# Reading an antibody's interface with a phage protein

The target is a phage protein: MALTKINVEIFVEMYDCECCGAYDTVSVTDDKGNDWYYDGHFGGTNCPFPIKTYSIRETKKNARKWYRENGFDAKISVSDKRM

The starting antibody Fv, with VH and VL each numbered sequentially: VH: EVKLVESGGGLVQPGGSRKLSCAASGFTVGNYPMAWVRQAPGKGPEWVAFIPANSDQKYYADTVTGRFTISRENAKNTLYLEMSSLRSEDTAMYYCARLSTPRRRRKRSSYWGQGTSVTVSS VL: DVVMTQTPLSLPVSLGDQASISCRSSQSLLYKYGYILLHWYLQKPGQSPKLLIYKLSKRFSGVPDRFSGSGSGTDFTLKISRVEAEDLGVYFCSQSLKMMGTFGGGTKLEIK

The two are predicted to dock like this:
């Protein structure tokens, strides 16, 4: 019936692997202790919804959809730390 | 406490094979990017193989491509390096390394094991 | 591959001296957003290399402030303001901009 509110943080930063180059990464954390990422290059991810590093808007949309399907009304903040 | 322990080194004839193991503790090996790095005597280190976190894609230095295979076994929390067609220039100390995670704002980390020595000689 | 060239190969010092180690890359290590992906490691005898400085000038955890890194483009410098006995060993620069990352050949900091 009513969705449970949850705070979600999407964090975008530059990641440089010590051996493997530099690329943008996206991570997602929330109040329930979820801690997901998308590595932006090698396709490594543990995130249950699609992350689009080229579209924060689309990523937020996908996140809200997934959270809603799981009983949550997501309040999403985005921190872009690539600079 | 993060710990990486390499084993499986030793003396090998040219053209031979070896499988190195890296036993990990204090973290889950599948959740971190992992690599093998080697250092020949008197030389700088060389990254030779890499496997990303939460992925089974594998990457190699040109010097070892086609001869070395990196893999991990999450059930045993162990990283492997299979080496074949060994040459004298493969003689080195081989280190297992846990690389910095791509997860949110993690501080840079640097974890290398103590190494296992591989000597390729007639 | 990005070639990393270090000078000098050996740097004899007295304790308390200032030391300066040079590293040159075969191409720029500047990444977008202004990051310079140049790192320094110290290897003491019988040990694996340990991270000292990352992204040009950031000191790794536990590294004293007598270590400083600087540079631009393809020319980089590690400075030690007052050499102590625990600073002796072989220093390596490395790059992480291009896969696979590469290291310099090393500079041995040793007592005169």
């Amino acid at each position: 019936m009513a969705l449970t509110k949850i705070n979600v943080e999407i964090f975008v930063e530059m990641y440089d692997c010590e051996c493997c180059g530099a690329y943008d990464t996206v991570s997602v954390t929330d109040d329930k202790g979820n801690d997901w990422y998308y590595d932006g290059h090698f396709g490594g991810t543990n995130c249950p919804f699609p992350i689009k590093t080229y579209s924060i808007r689309e990523t937020k949309k996908n996140a809200r959809k997934w959270y809603r399907e799981n009983g949550f009304d997501a309040k999403i903040s985005v921190s872009d730390k690539r600079m | 406490e993060v710990k990486l322990v390499e084993s499986g080194g030793g003396l090998v004839q040219p053209g031979g094979s070896r499988k190195l193991s890296c036993a990990a503790s204090g973290f889950t090996v599948g959740n971190y990017p992992m690599a093998w790095v080697r250092q020949a005597p008197g030389k700088g280190p060389e990254w030779v193989a890499f496997i990303p976190a939460n992925s089974d894609q594998k990457y190699y230095a040109d010097t070892v491509t086609g001869r070395f295979t990196i893999s991990r076994e999450n059930a045993k929390n162990t990283l492997y390096l299979e080496m074949s067609s060994l040459r004298s220039e493969d003689t080195a100390m081989y280190y297992c390394a846990r690389l910095s995670t791509p997860r949110r704002r993690r501080k840079r980390s640097s974890y290398w094991g103590q190494g296992t020595s591989v000597t390729v000689s007639s | 591959d990005v070639v990393m060239t270090q000078t000098p190969l050996s740097l004899p010092v007295s304790l308390g001296d200032q030391a300066s180690i040079s590293c040159r890359s075969s191409q720029s290590l500047l990444y977008k957003y202004g990051y310079i992906l140049l790192h320094w490691y110290l290897q003491k005898p019988g040990q694996s290399p340990k991270l000292l400085i990352y992204k040009l000038s950031k000191r790794f955890s536990g590294v004293p402030d007598r270590f400083s890194g600087s540079g631009s483009g393809t020319d980089f410098t590690l400075k030690i303001s007052r050499v102590e006995a625990e600073d002796l060993g072989v220093y390596f620069c490395s790059q992480s901009l291009k896969m696979m990352g590469t290291f310099g050949g090393g500079t041995k900091l040793e007592i005169k």

Every structure and outcome here is computed, a plausible prediction that no measurement has verified.

## CDR-L3 and the patch around target Tyr37

How would VH p.Arg106Gln/VL p.Ser96Asp/VL p.Gly101Ile change engagement with the target? VH Arg106 only grazes the target's Asp35. VL Ser96 hydrogen-bonds to target Asp16 and Gly21 and rests on Glu18, while VL Gly101 bonds backbone to backbone with target Cys19.

Predicted engagement weakens greatly, and the starting design remains the current lead. The variant has no reliable binding pose. A carboxylate beside two target acids is a plausible culprit, though any of the changes could contribute.

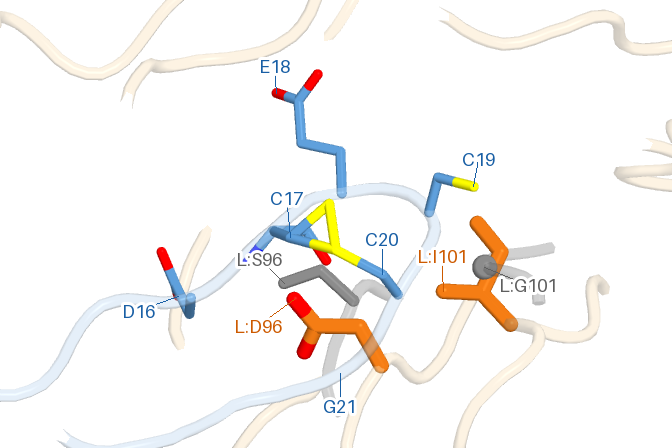
VL p.Ser96Asp/VL p.Gly101Ile beside target Asp16 through Gly21, with old side chains gray, new ones orange and target residues blue. Throughout, dashed lines are the polar contacts of just the one model drawn; the text goes by what most predictions agree on, which may be fewer bonds.

Would VH p.Asn54Trp/VH p.Tyr59Glu/VL p.Gly101Asp tighten or loosen the grip? VH Asn54 hydrogen-bonds to and lies against target Tyr37, VH Tyr59 leans on target Phe42, and VL Gly101 holds the backbone of target Cys19.

The modelled grip loosens sharply. VH Trp54 reaches target Tyr37, Thr45 and Asn46, but neither new acid finds a steady contact. The pose shifts, and VH Trp47 leaves target Glu18 and Cys19. Losing two footholds may outweigh whatever the larger ring offers.

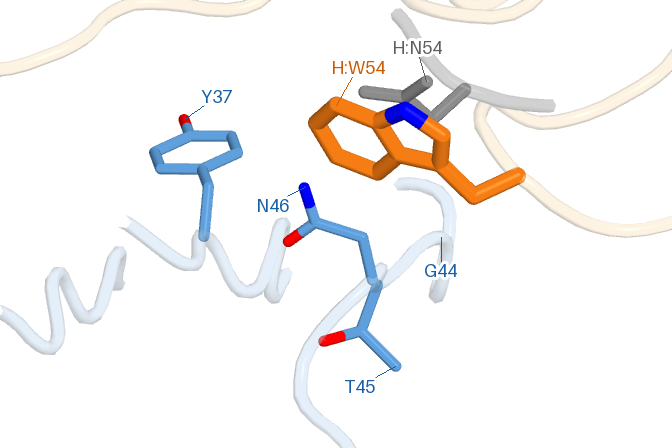
VH p.Asn54Trp with target Tyr37, Gly44, Thr45 and Asn46.

What does VH p.Asn54Phe/VH p.Arg104Ile/VL p.Leu97Val mean for binding? VH Asn54 bonds to target Tyr37, VH Arg104 lies on target Phe11 and Thr29, and VL Leu97 just brushes target Gly21 and Ala22.

Predicted binding is enhanced, and this variant becomes the current lead. VH Phe54 gives up the hydrogen bond but spreads over target Tyr37, Gly44, Thr45 and Asn46. VH Ile104 meets target Phe11 and Lys81 and bonds through its backbone to Glu13, while VL Val97 stays peripheral. Broader packing by the ring could explain the gain, but the changes share the credit.

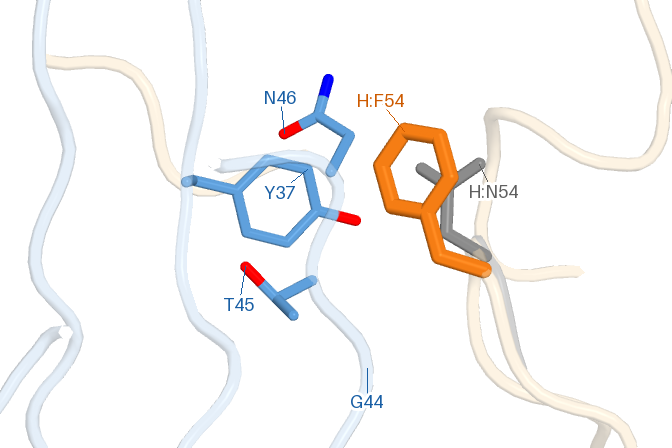
VH p.Asn54Phe against target Tyr37, Gly44, Thr45 and Asn46.

Is VL p.Gly101Thr likely to harm binding? This glycine has only its backbone bond to target Cys19.

No, it is predicted to be about neutral, and is not carried forward. The threonine keeps that bond, adds another to the backbone of target Glu18, and nestles against Glu18, Cys19 and Cys20. Elsewhere, salt bridges to target Asp16 and Asp35 disappear, so gains and losses may cancel. The position evidently has room for a small side chain.

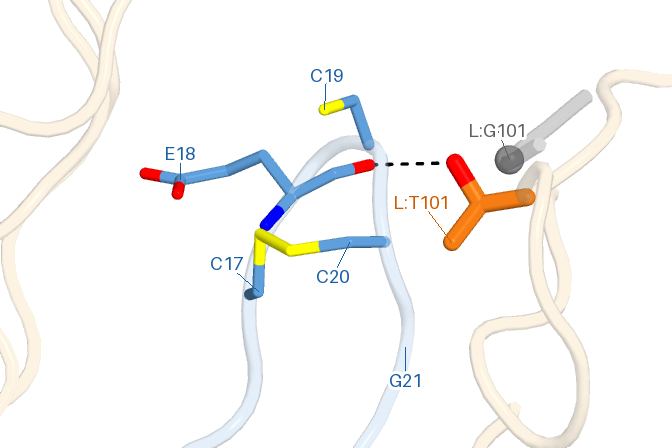
VL p.Gly101Thr beside target Glu18, Cys19 and Cys20.

Would we expect VH p.Phe54Gln/VH p.Arg106His/VL p.Tyr33Gln to bind less well than the current lead? VH Phe54 covers the target's Tyr37 patch, and VH Arg106 skims target Asp35. VL Tyr33 contacts target Met14, Arg82 and Met83 and hydrogen-bonds to Asp24 and Arg82.

Yes, much weaker binding is expected. VH Gln54 retains only target Tyr37 and Asn46, VL Gln33 only target Met83, and VH His106 has no lasting partner. Flexible amides probably cannot replace the broad faces of two rings.

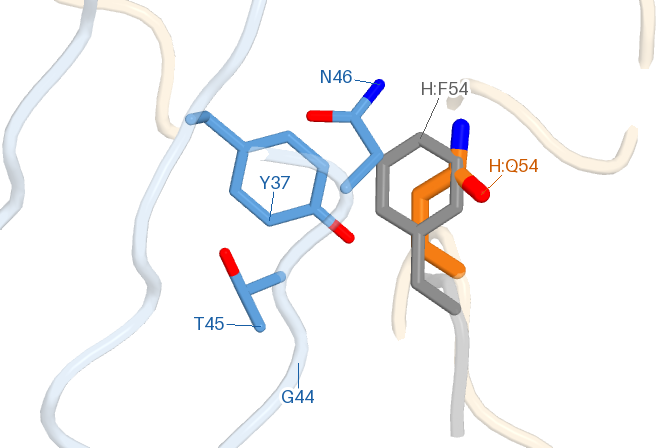
VH p.Phe54Gln near target Tyr37, Gly44, Thr45 and Asn46.

Can VH p.Ala53Val/VH p.Phe54Asp/VL p.Leu37Val out-bind the current lead? VH Ala53 lightly touches target Tyr37 and Gly44, VH Phe54 covers that patch, and VL Leu37 sits against target Asp16.

No, it falls short in the prediction. Both valines roughly preserve the old contacts, but VH Asp54 merely grazes target Gly44, and VH Ser100 loses its bonds to target Glu18. A short, charged side chain seems poorly suited to this uncharged patch.

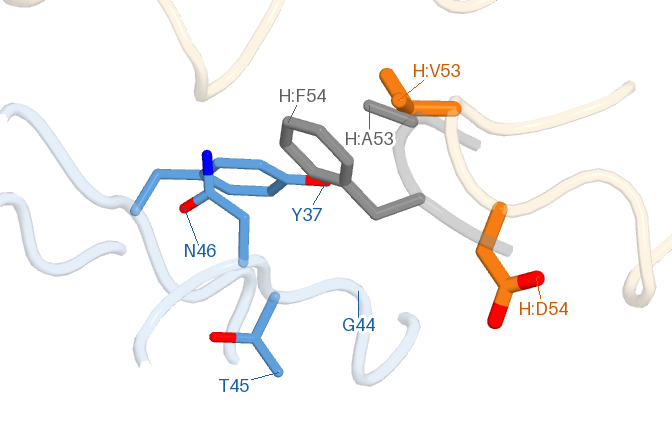
VH p.Ala53Val/VH p.Phe54Asp by target Tyr37, Gly44, Thr45 and Asn46.

## Target Phe42 and the neighboring cysteines

How would VL p.Met99Phe alter engagement? The methionine lies against target Cys20 and Phe42.

It strengthens predicted engagement, and this variant becomes the current lead. The phenylalanine has the same partners, and farther away VL Lys32 regains a salt bridge to target Asp24. The contacts alone leave the reason open, but a rigid ring may fit this nonpolar surface more snugly than a flexible chain.

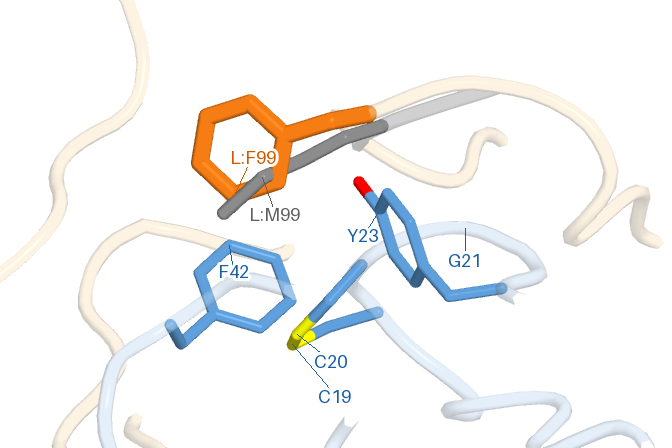
VL p.Met99Phe with target Cys19, Cys20 and Phe42.

Would VH p.Pro52Ser/VH p.Ser55Asp/VL p.Ser96Gly make the grip tighter or looser? VH Pro52 rests on target Phe42, VH Ser55 skims target Phe42 through Gly44, and VL Ser96 now leans on target Glu18.

Looser, the model predicts. VH Ser52 and VH Asp55 add hydrogen bonds to the backbone of target Phe42 and Gly44, respectively. However, VL Gly96 makes only glancing contacts, and VL Met100 leaves target Cys19. Removing a proline and adding a glycine may make both loops floppier, a cost that new bonds need not repay.

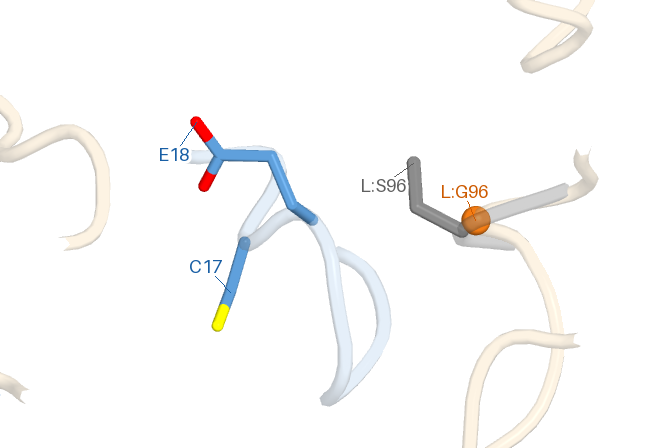
VL p.Ser96Gly beside target Cys17 and Glu18.

What follows for binding from VH p.Phe50Met/VL p.Lys55His/VL p.Lys98Tyr? VH Phe50 spans target Cys17, Cys19, Cys20 and Phe42. VL Lys55 forms a salt bridge with target Asp16, and VL Lys98 hardly reaches target Gly21.

Predicted binding is reduced. VH Met50 keeps only target Cys19 and Phe42, VL His55 trades the salt bridge for a hydrogen bond and packing, and VL Tyr98 remains marginal. Thinner coverage of the cysteines and the lost charge pair could both matter.

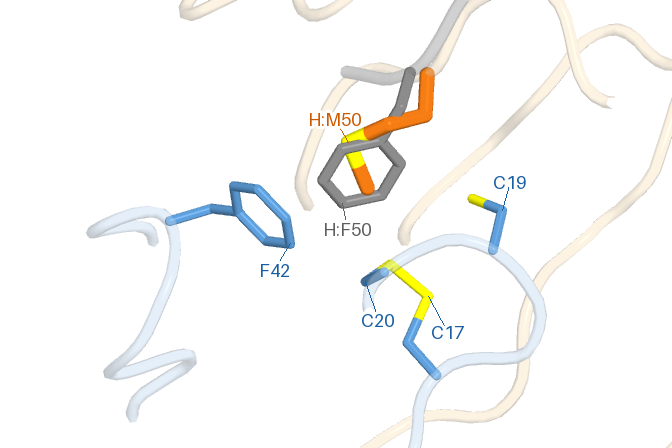
VH p.Phe50Met with target Cys17, Cys19, Cys20 and Phe42.

Is VH p.Tyr59Leu likely to be harmful? The tyrosine both presses on target Phe42 and hydrogen-bonds to its backbone.

Yes, it is predicted to harm binding. Leucine still touches target Phe42 but cannot supply the bond, and VL Phe99 loses its own contact with that residue. The tyrosine seems to provide a polar anchor while helping to organize the surrounding rings.

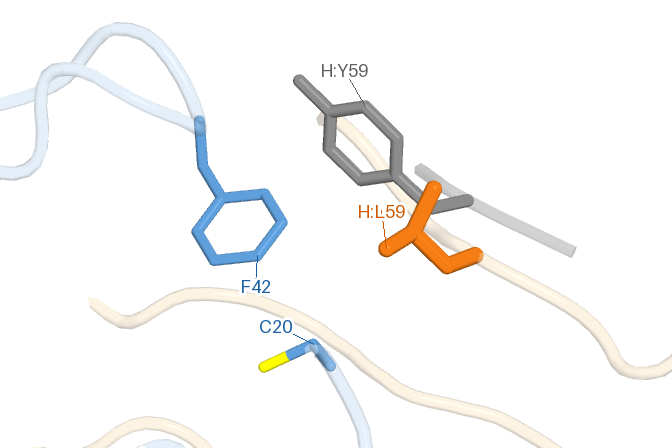
VH p.Tyr59Leu near target Cys20 and Phe42.

Should we anticipate that VH p.Tyr59Ala binds less well than the current lead? The same ring and hydrogen bond at target Phe42 are in play.

Yes, weaker binding is anticipated. Alanine scarcely reaches target Phe42, and VL Phe99 again comes away from it. Since both a small and a large aliphatic side chain fall short, nonpolar character alone appears insufficient here.

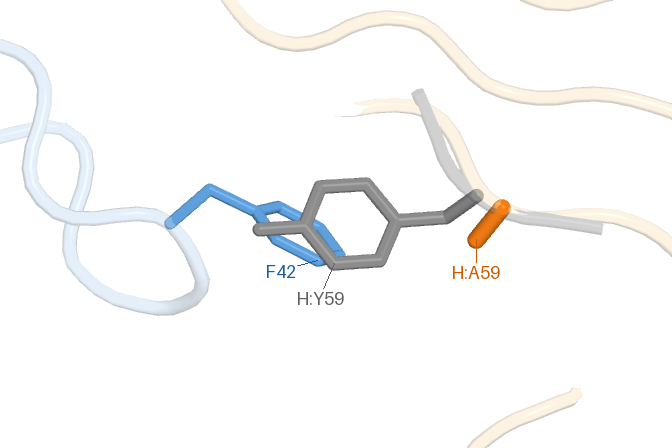
VH p.Tyr59Ala next to target Phe42.

Can VH p.Phe50Trp bind better than the current lead? The phenylalanine touches target Cys17, Cys19, Cys20 and Phe42.

No, its computed binding is weaker. Tryptophan keeps these partners except Cys17. That small difference hardly explains the result, but the larger ring may sit awkwardly in a space that phenylalanine already fills.

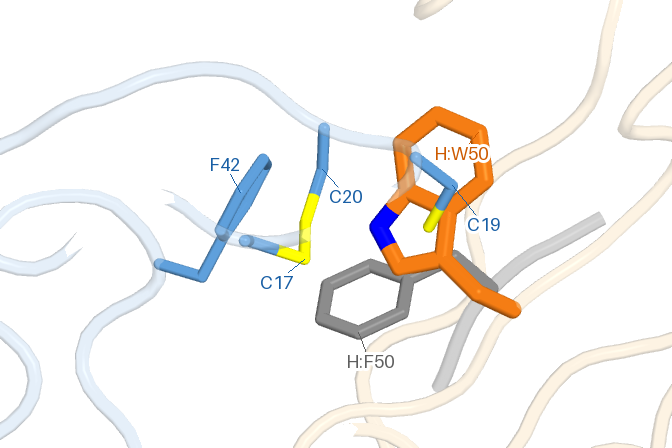
VH p.Phe50Trp among target Cys17, Cys19, Cys20 and Phe42.

How would VH p.Phe50Ile/VH p.Pro52Asp/VH p.Tyr59Lys affect engagement? All three original residues contact target Phe42, with VH Phe50 also covering the cysteines and VH Tyr59 supplying its backbone-directed bond.

Predicted engagement weakens greatly. All three replacements still touch target Phe42, but VH Ile50 misses target Cys17, VH Lys59 lacks the hydrogen bond, and VH Asp52 lands near target Asp39. Repulsion between those acids probably compounds the loss of two aromatic rings.

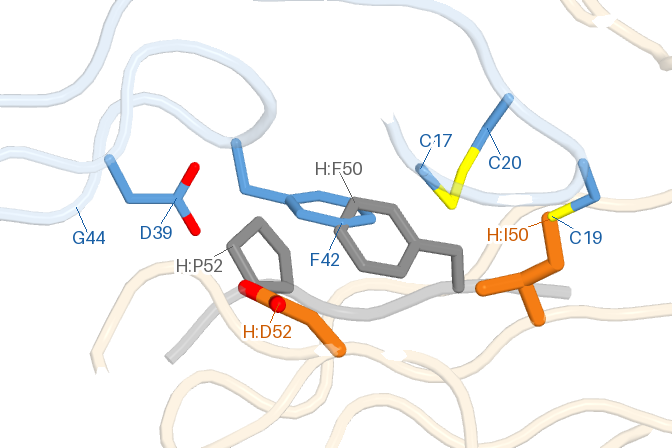
VH p.Phe50Ile/VH p.Pro52Asp near target Cys17, Cys19, Cys20, Asp39 and Phe42.

## The target's acidic residues and the rim

Would VL p.Leu37Asp tighten or loosen the hold? The leucine lies against target Asp16 and Ala22.

It loosens the predicted hold dramatically. The new carboxylate sits against target Asp16, and VL Tyr33 loses its hold on target Asp24. Like charges are the likely cause, especially as target Asp16 is a partner for the positive VL Lys55 and VH Arg108.

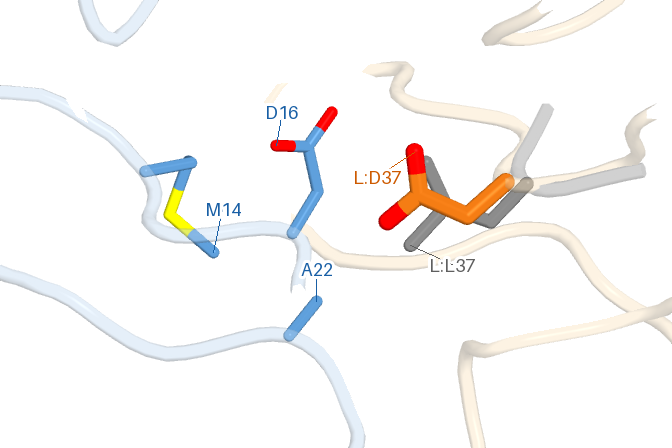
VL p.Leu37Asp beside target Met14, Asp16 and Ala22.

What is the consequence of VH p.Leu99Phe/VH p.Arg103Thr/VL p.Phe99Pro? VH Leu99 touches target Glu18, VH Arg103 pairs with target Asp35 and lies on Tyr37, and VL Phe99 contacts target Cys20 and Phe42.

Binding is predicted to drop. VH Phe99 extends to target Cys17 and Cys19, but VH Thr103 makes only faint contacts and VL Pro99 keeps just target Cys20. The added packing probably cannot offset losing a salt bridge and a ring against target Phe42.

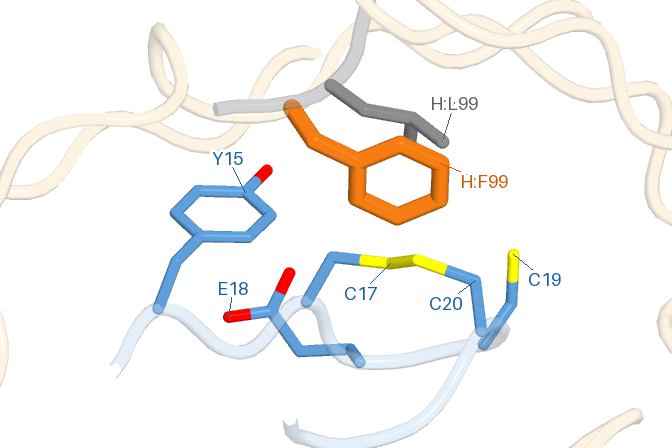
VH p.Leu99Phe with target Tyr15, Cys17, Glu18 and Cys19.

Is VH p.Phe50Tyr/VH p.Ile104Glu/VL p.Tyr33Lys likely to hurt binding? VH Phe50 covers the target's cysteines and Phe42, VH Ile104 meets target Phe11, Glu13 and Lys81, and VL Tyr33 engages target Asp24, Arg82 and Met83.

Yes, the prediction is that it hurts. VH Tyr50 preserves the old contacts, whereas neither VH Glu104 nor VL Lys33 settles on the target. These two look the likelier causes, although the added hydroxyl is not tested alone.

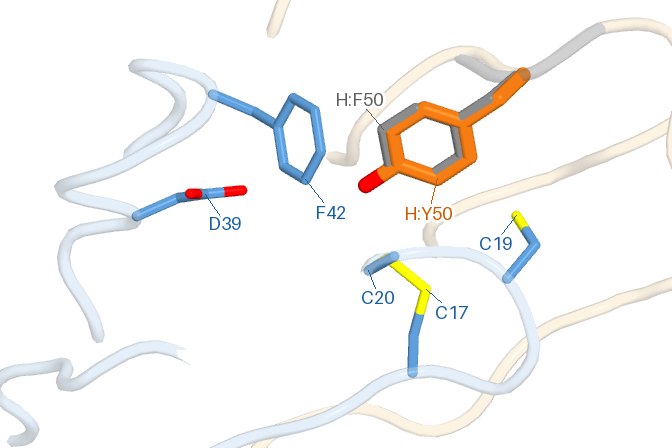
VH p.Phe50Tyr with target Cys17, Cys19, Cys20, Asp39 and Phe42.

Would one expect VH p.Ile104Arg, which restores the starting residue, to bind less well than the current lead? The isoleucine touches target Phe11 and Lys81 and bonds through its backbone to Glu13.

No, comparable binding is expected, and the isoleucine stays. Arginine keeps target Phe11, bonds to Thr29 and forms a salt bridge with Glu9. Either set of contacts seems to serve, which hints that the earlier gain owes more to VH Phe54 or VL Val97 than to VH Ile104.

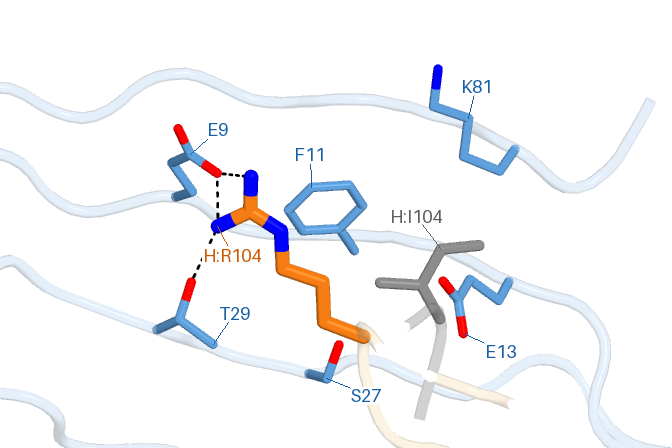
VH p.Ile104Arg among target Glu9, Phe11, Glu13, Thr29 and Lys81.

Can VH p.Phe54Leu/VH p.Thr101Asp/VL p.Tyr31Val out-bind the current lead? VH Phe54 lies on target Tyr37, Thr45 and Asn46, and VH Thr101 also touches target Tyr37. VL Tyr31 contacts target Met14 and Ala22 and bonds to the latter's backbone.

No, it falls far short in the model. VH Leu54 still covers the patch, but VH Asp101 leaves target Tyr37 and VL Val31 only skims its former partners. Those lost contacts may matter most, though no change is isolated.

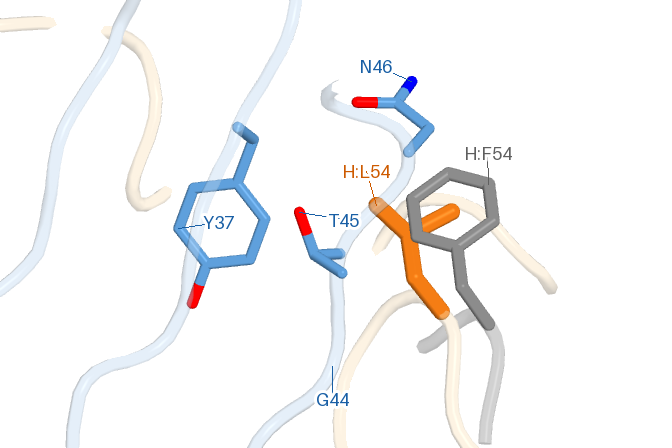
VH p.Phe54Leu against target Tyr37, Gly44, Thr45 and Asn46.

## The whole interface

The best design carries VH p.Asn54Phe/VH p.Arg104Ile/VL p.Leu97Val/VL p.Met99Phe. It has a confidently modelled interface and is predicted to bind far better than the start.

Its sequence is: VH: EVKLVESGGGLVQPGGSRKLSCAASGFTVGNYPMAWVRQAPGKGPEWVAFIPAFSDQKYYADTVTGRFTISRENAKNTLYLEMSSLRSEDTAMYYCARLSTPRIRRKRSSYWGQGTSVTVSS VL: DVVMTQTPLSLPVSLGDQASISCRSSQSLLYKYGYILLHWYLQKPGQSPKLLIYKLSKRFSGVPDRFSGSGSGTDFTLKISRVEAEDLGVYFCSQSVKFMGTFGGGTKLEIK

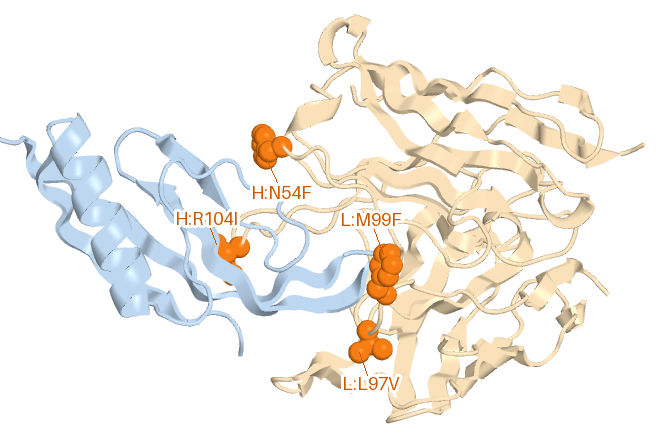
The final complex, with the target pale blue, the binder pale orange and side chains that differ from the start as orange spheres.

So what does this target want? The predictions favor aromatic rings around its Phe42 and neighboring cysteines: phenylalanine at VH 50 and VL 99, and tyrosine at VH 59, each supported by single changes. With evidence only from combined changes, they also favor phenylalanine at VH 54 over the target's Tyr37 patch, and tyrosines at VL 31 and VL 33 for both packing and hydrogen bonds.

The favored design meets the target's acids with positive side chains: VL Lys55 and VH Arg108 at Asp16, VL Lys32 at Asp24, and VH Arg103 at Asp35. There is latitude at VH 104, for isoleucine or arginine, and at VL 101, for glycine or threonine.

The predictions argue against a carboxylate near target Asp16, most clearly at VL 37, and probably near target Glu18 or Asp39 too. They also discourage enlarging VH Phe50 to tryptophan, or giving up a well-seated ring for a smaller or more flexible side chain.